Side-chain choices for a nanobody against VF_1649

A lone phenylalanine sits in the largely helical site that this nanobody is modeled against on UPF0352 protein VF_1649 from Aliivibrio fischeri. All structures and binding effects here are computed, and none has been tested by experiment.

Target sequence: MAITSKYSNKQIEQMLTEMVDVLDKHRAPADLSLMLVGNIATNVLNQEVPAEQRQIIAEKFAQALLSSLDKPKTH

Starting nanobody: QVQLQESGGGLVQPGGSLRLSCAASGFIEGEVLMSWVRQAPGEGREWVSTITKAFGLIYYADSVEGRFTIARDNVKNTLYLLMDSLKSDDTAVYYCARFAVRRRRGGRYYWGQGTQVTVSS

This is the structural model for those sequences.
């Protein structure tokens, strides 16, 4: 990627930890957790992405999510 | 109990290249960041590069940008650092670092044992 040091690694790890801490504080189960993060992602797409590009970017987001899942254990 | 094992370090002349590898002995639950960190003699640890688990966002420290390339193989659970145009300032022990955020346990780093890179002048 051609983008240099756009984000601080320390900032990203802190933010990820804080987001999970919110879910833990409220004892959010998996379904609530996914609903919350899904609504935030949708809001970002609707507010930050031009309408004509939303479908394409949403599809890339979905594919990135699928490709990031851990593989299930074999039998 | 997951263990990280780096390899590929060695002695190289300035301008040379090396490829570091870091294999994990198992899956790290909640893994979100995969990083290389280095430590020169008598110095603190210096972050080098990260690739994110989700989306594969890649970023580098200014001191290595344009010369180093981070990559991963998710099937082999292996992280790589391709180092080109090496300088004496790159001499350090290079550590693989994996950051995980797990429910009810917060953030945790897993560290490898390190591999020595020496750029002789």
């Amino acid at each position: 990627m051609a983008i240099t040091s756009k984000y601080s690694n320390k900032q990203i790890e802190q933010m990820l930890t804080e987001m999970v801490d919110v879910l833990d504080k409220h004892r959010a189960p998996a379904d609530l957790s996914l609903m919350l993060v899904g609504n935030i992602a949708t809001n970002v797409l609707n507010q930050e992405v031009p309408a004509e590009q939303r479908q394409i970017i949403a599809e890339k987001f979905a594919q990135a999510l699928l490709s990031s899942l851990d593989k299930p254990k074999t039998h | 109990q997951v263990q990280l094992q780096e390899s590929g370090g060695g002695l190289v002349q300035p301008g040379g290249s090396l490829r570091l590898s870091c294999a994990a002995s198992g899956f790290i639950e909640g893994e979100v960041l995969m990083s290389w960190v280095r430590q020169a003699p008598g110095e603190g640890r210096e972050w080098v590069s990260t690739i994110t688990k989700a989306f594969g966002l890649i970023y580098y420290a200014d001191s290595v940008e344009g010369r180093f390339t981070i990559a991963r193989d998710n099937v082999k659970n292996t992280l790589y650092l391709l180092m080109d145009s090496l300088k004496s300032d790159d001499t350090a022990v290079y550590y693989c670092a994996r950051f995980a955020v797990r429910r009810r346990r917060g953030g945790r780093y897993y560290w490898g044992q390190g591999t020595q890179v020496t750029v002789s002048s």

Substitutions always belong to the nanobody, which is numbered sequentially along its chain.

Step 1. What do A54F, L57I and Y109T do to the starting design? In CDR2, A54 grazes target S68 and L57 rests on target Y7; in CDR3, Y109 hydrogen-bonds to target E13. Prediction: Modeled binding is much stronger, making this the current lead. F54 nestles against target F61, A64 and L65, I57 meets target I3, and T109 has no stable partner. Covering the hydrophobic patch probably helps, though no substitution is tested alone.

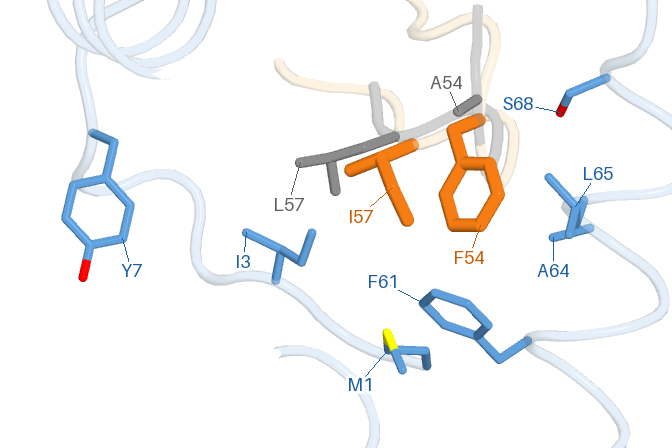
A54F and L57I near target I3, Y7, F61, A64 and L65, with old side chains gray, new ones orange and target residues blue. Dashes in these pictures mark polar contacts in a single prediction; the text goes by what most predictions agree on, which may be fewer bonds.

Step 2. What follows from F55G and R108K, when F55 lies against target K60, F61 and A64 and R108 has no lasting contact? Prediction: The pair is predicted to be slightly advantageous and is carried forward. The G55 backbone hydrogen-bonds to target S68, while K108 stays free. With binder F54 on the patch, a second ring may be dispensable.

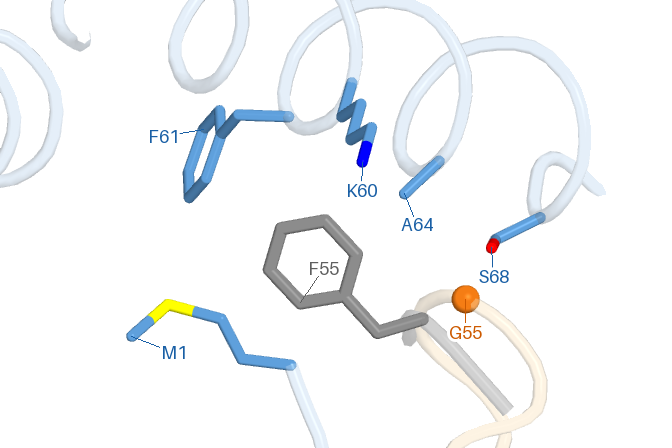
F55G beside target K60, F61, A64 and S68.

Step 3. How do Y59V and R103Y fare? Y59 in CDR2 hydrogen-bonds to target N9; R103 in CDR3 pairs with target D24 and bonds to the backbone of target L23 and A28. Prediction: Computed binding is far weaker, so the current lead stands. The nanobody shifts, V59 only skims the surface, and Y103 contacts target V20, L23, D24 and S33. Neither replacement keeps the original polar links, a likely cost.

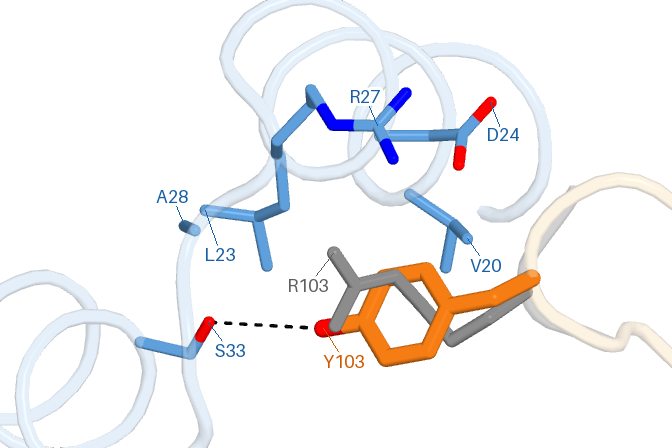
R103Y among target V20, L23, D24, A28 and S33.

Step 4. What about I57D, K108R and T109R? Of the old residues, only T109 now reaches the target, brushing its E13. Prediction: These are predicted to diminish binding slightly and are dropped. R109 forms a salt bridge with target E13, while D57 and R108 find no partner. Binder L33 and W47 lose packing against target L16 and N9, respectively, perhaps offsetting the bridge.

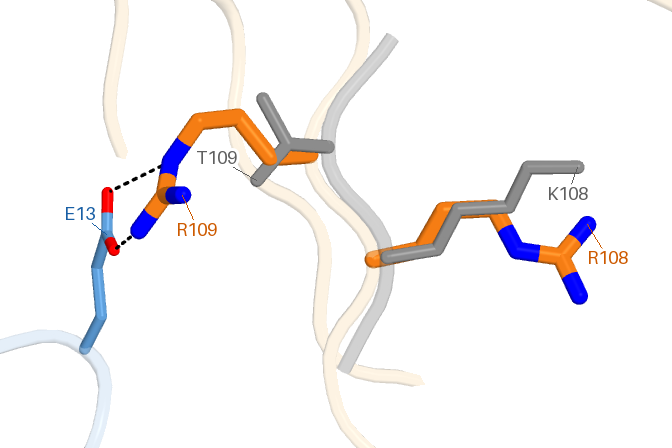
T109R and K108R with target E13.

Step 5. Do I58K and R104G matter, where I58 has no regular contact and the R104 backbone bonds to target D24? Prediction: Both are predicted to be tolerated, without displacing the current lead. K58 grazes target A2, and G104 retains the backbone bond, which requires no side chain.

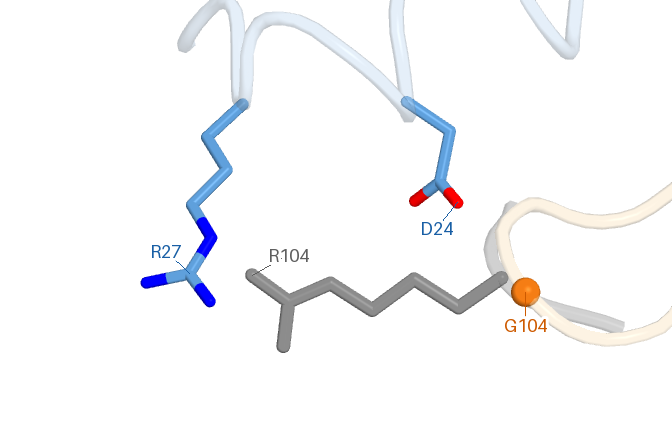
R104G near target D24 and R27.

Step 6. What happens with F54L and R103H? F54 covers target F61, A64 and L65, while R103 engages target L23, D24 and A28. Prediction: The pair is predicted to be severely damaging and is discarded. No reliable binding arrangement emerges, so new contacts cannot be described. Leucine may cover the patch less well, and histidine lacks arginine's reach and dependable charge.

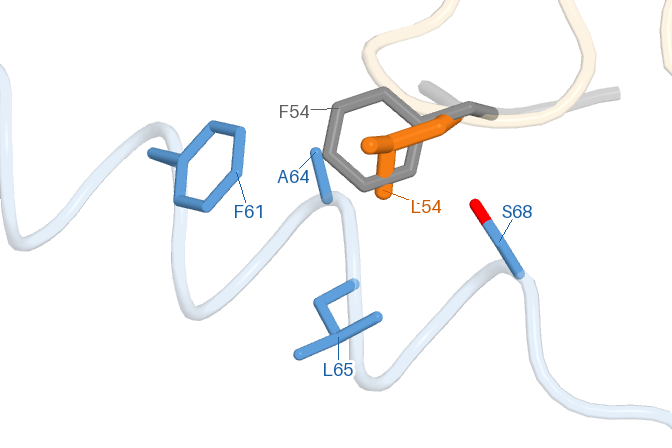
F54L with target F61, A64 and L65.

Step 7. How does the design respond to M34Q, K53G and R102S? M34 in CDR1 lacks a target partner, K53 in CDR2 forms a salt bridge with target D70, and R102 skims target V20. Prediction: Expected binding is much weaker, and the current lead stays. G53 keeps a backbone bond to target S68 but loses the bridge, while Q34 and S102 add no contacts. The lost charge pair may matter, as may a polar residue at the normally buried position 34.

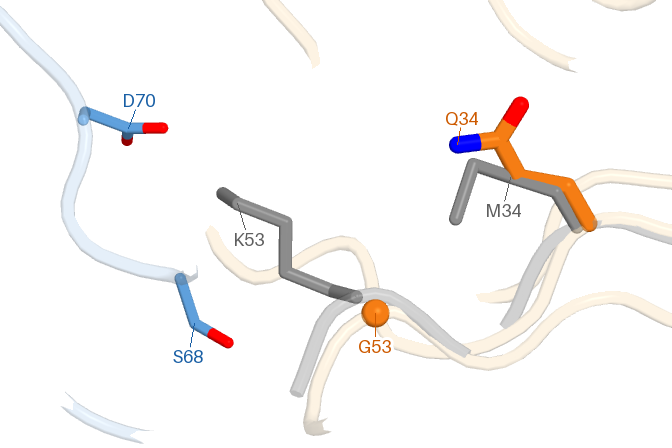
K53G and M34Q with target S68 and D70.

Step 8. What comes of I57F, R104G and T109K? I57 has no persistent contact, R104 holds target D24 by a backbone bond, and T109 grazes target E13. Prediction: Modeled binding is essentially unchanged, and the set is not adopted. F57 leans on target I3, G104 keeps its bond, and K109 pairs with target E13. The added contacts bring no evident benefit.

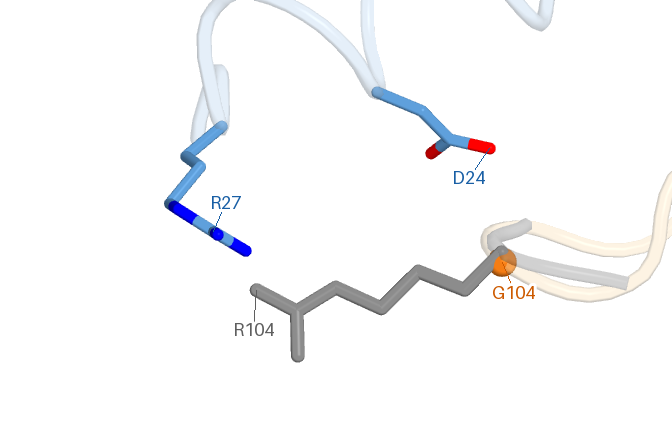
R104G alongside target D24 and R27.

Step 9. What if K53Y, G55S and F99R come together? K53 pairs with target D70, G55 bonds to target S68, and F99 in CDR3 lies against target E13. Prediction: They are predicted to diminish binding and are left behind. The nanobody repositions, with Y53 against target S68, S55 unengaged and R99 bridging to target E13. That new salt bridge apparently cannot repay the lost CDR2 bonds and reduced packing on target L16 and V20.

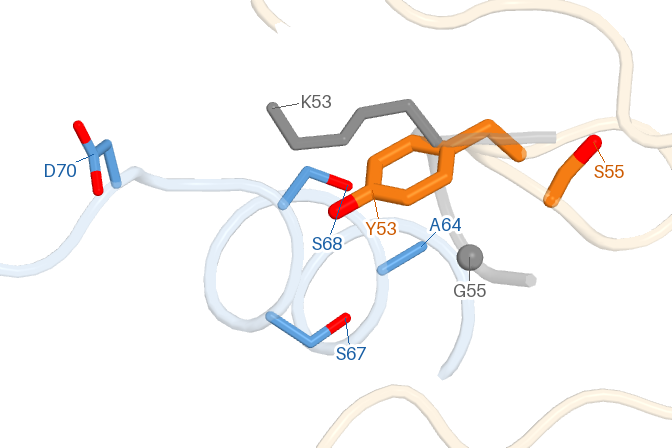
K53Y and G55S near target A64, S68 and D70.

Step 10. Where do I57L, I58T and R104G take the design? Neither isoleucine has a steady partner, and the R104 backbone bonds to target D24. Prediction: Computed binding stays about level, and the current lead is retained. L57 and T58 remain unengaged, and G104 only brushes target D24. Binder R103 loses its salt bridge while binder E29 gains one to target K73, possibly an even trade.

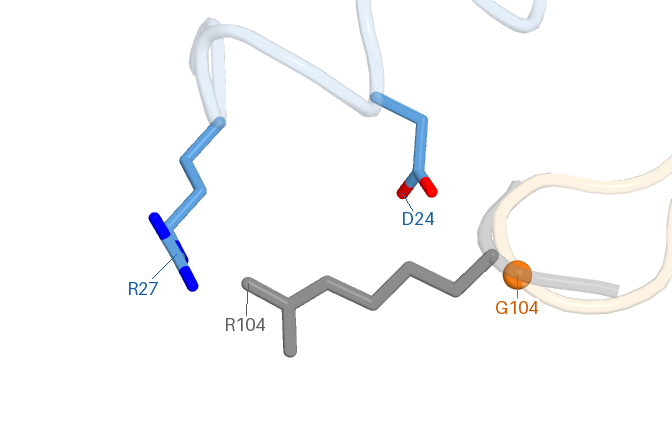
R104G with target D24 and R27.

Step 11. What is the effect of I58T, R102A and T109H? I58 is unengaged, while R102 and T109 lightly touch target V20 and E13, respectively. Prediction: The trio is predicted to boost binding slightly and becomes the current lead. H109 packs against target E13 and hydrogen-bonds to it. This is a plausible source of the gain, since T58 and A102 alter no contacts of their own.

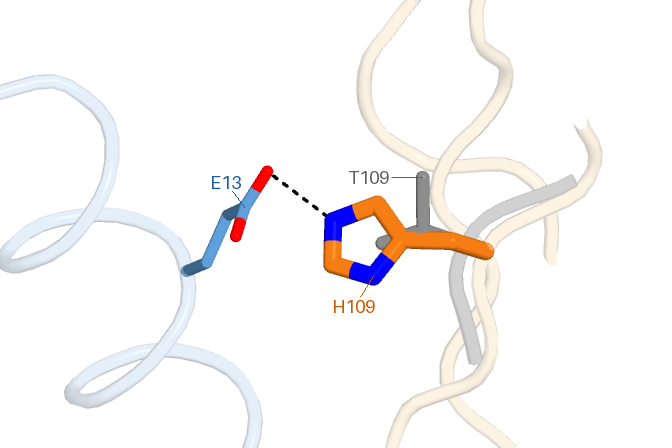
T109H beside target E13.

Step 12. How do K53L, V101W and R103L play out? K53 pairs with target D70, V101 rests on target V20, and R103 now contacts target L23, D24, A28 and S33. Prediction: Modeled binding is far weaker, and none is kept. The complex has no trustworthy arrangement from which to read contacts. Leucines cannot supply the charged side chains' bonds, and tryptophan may crowd the helix.

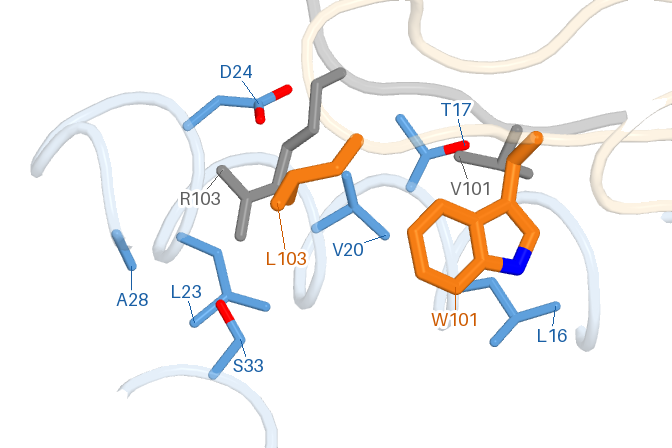
R103L and V101W among target V20, L23, D24, A28 and S33.

Step 13. What do G55L, A100V and H109T change? G55 bonds to target S68, A100 has no stable contact, and H109 bonds to target E13. Prediction: The combination is predicted to be damaging, so the current lead holds. L55 reaches target A64 but gives up the backbone bond, V100 stays free, and T109 merely grazes target E13. The lost hydrogen bonds may outweigh the added packing.

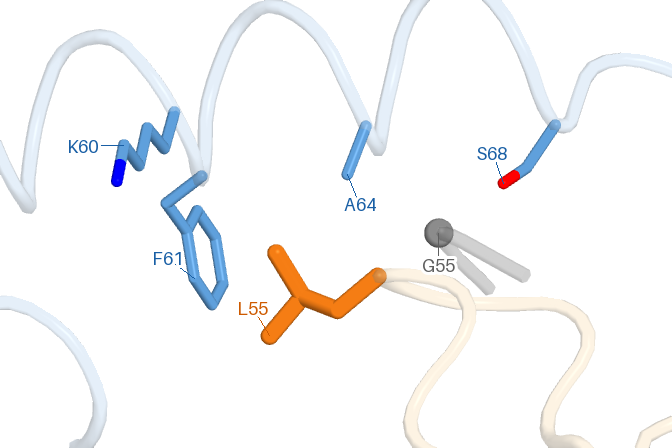
G55L near target F61, A64 and S68.

Step 14. What results from A102R, R104G and H109Y, where the old residues meet target V20, D24 and E13, respectively? Prediction: Expected binding is weaker, and the variant is set aside. Each replacement keeps its predecessor's contacts, so these do not explain the decline. Elsewhere, binder F27 leaves target D70 and binder Y59 leaves target I3.

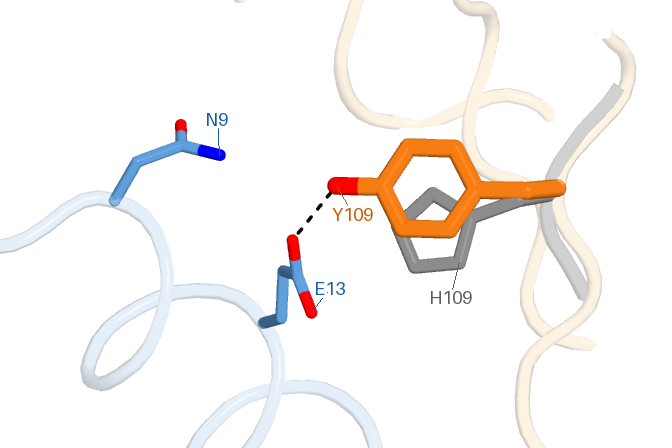
H109Y with target N9 and E13.

Step 15. How do G55M, Y59M and R103V compare with the current lead? G55 hydrogen-bonds to target S68, Y59 to target N9, and R103 to target A28 and S33. Prediction: They are predicted to diminish binding sharply and are rejected. M55 skims target A64, M59 meets target S5 and I12, and V103 touches target V20, L23 and D24. Nonpolar contact seems a poor replacement for those hydrogen bonds.

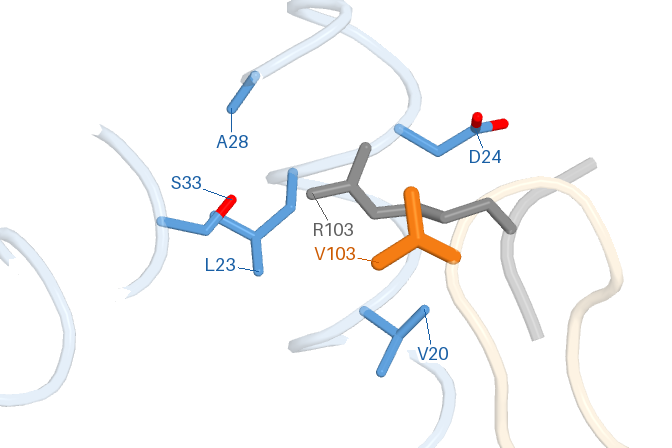
R103V among target V20, L23, D24, A28 and S33.

Step 16. What about K53Q with H109Y, when K53 pairs with target D70 and H109 bonds to target E13? Prediction: Computed binding is much weaker, leaving the current lead in place. Q53 hydrogen-bonds to target S68 but cannot form a salt bridge, and Y109 still engages target E13. The missing charge may contribute, as may binder Y59 losing its bond to target N9.

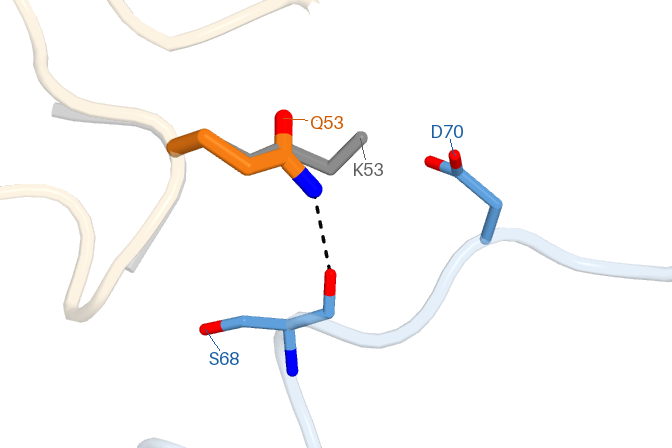
K53Q beside target S68 and D70.

Step 17. What do R104G and H109Y do by themselves, replacing residues bonded to target D24 and E13? Prediction: The pair is predicted to be highly damaging and is not retained. Both bonds persist and Y109 adds one to target N9, although binder I57 and Y59 leave target I3. The contacts do not account for so large a drop. Tyrosine's bulk is the likelier cause, since R104G is tolerated in earlier backgrounds.

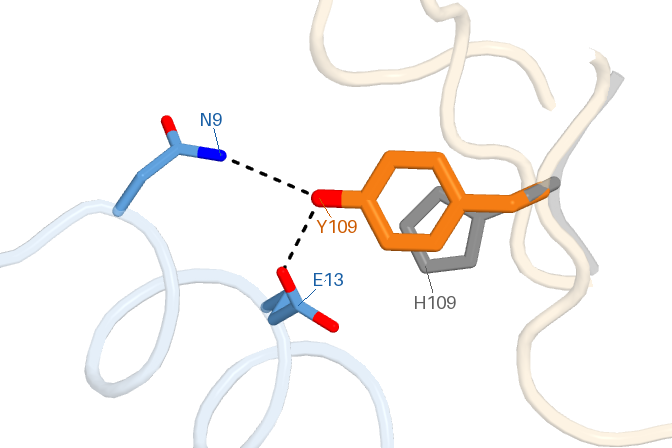
H109Y near target N9 and E13.

The best design overall comes from step 11 and carries A54F, F55G, L57I, I58T, R102A, R108K and Y109H relative to the start. Its predicted binding is far stronger than the starting nanobody's, with moderate confidence in the modeled interface.

Final nanobody: QVQLQESGGGLVQPGGSLRLSCAASGFIEGEVLMSWVRQAPGEGREWVSTITKFGGITYYADSVEGRFTIARDNVKNTLYLLMDSLKSDDTAVYYCARFAVARRRGGKHYWGQGTQVTVSS

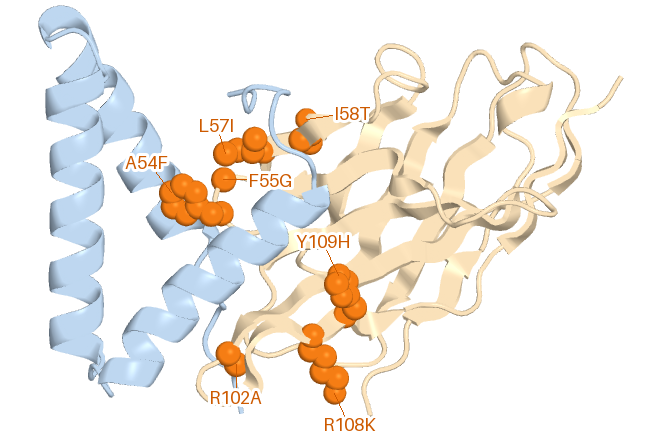
The final complex, with the target pale blue, the nanobody pale orange and side chains that differ from the start as orange spheres.

Against this target, the predictions favor hydrophobic packing flanked by specific polar bonds, though every step combines substitutions and individual roles are inferred. In CDR2, they favor aromatic F54 on target F61, A64 and L65, positive K53 beside target D70, small G55 at target S68, and Y59 hydrogen-bonding to target N9. In CDR3, they favor the long, hydrogen-bonding R103 near target D24, A28 and S33 and, more modestly, histidine at 109 against target E13. Nonpolar binder residues V32, L33 and V101 cover target L16 and V20.

Binder positions 57, 58 and 108 appear more forgiving. The predictions discourage replacing binder K53, Y59 or R103, or restoring tyrosine at 109, and they show no gain from variants that add a salt bridge to target E13.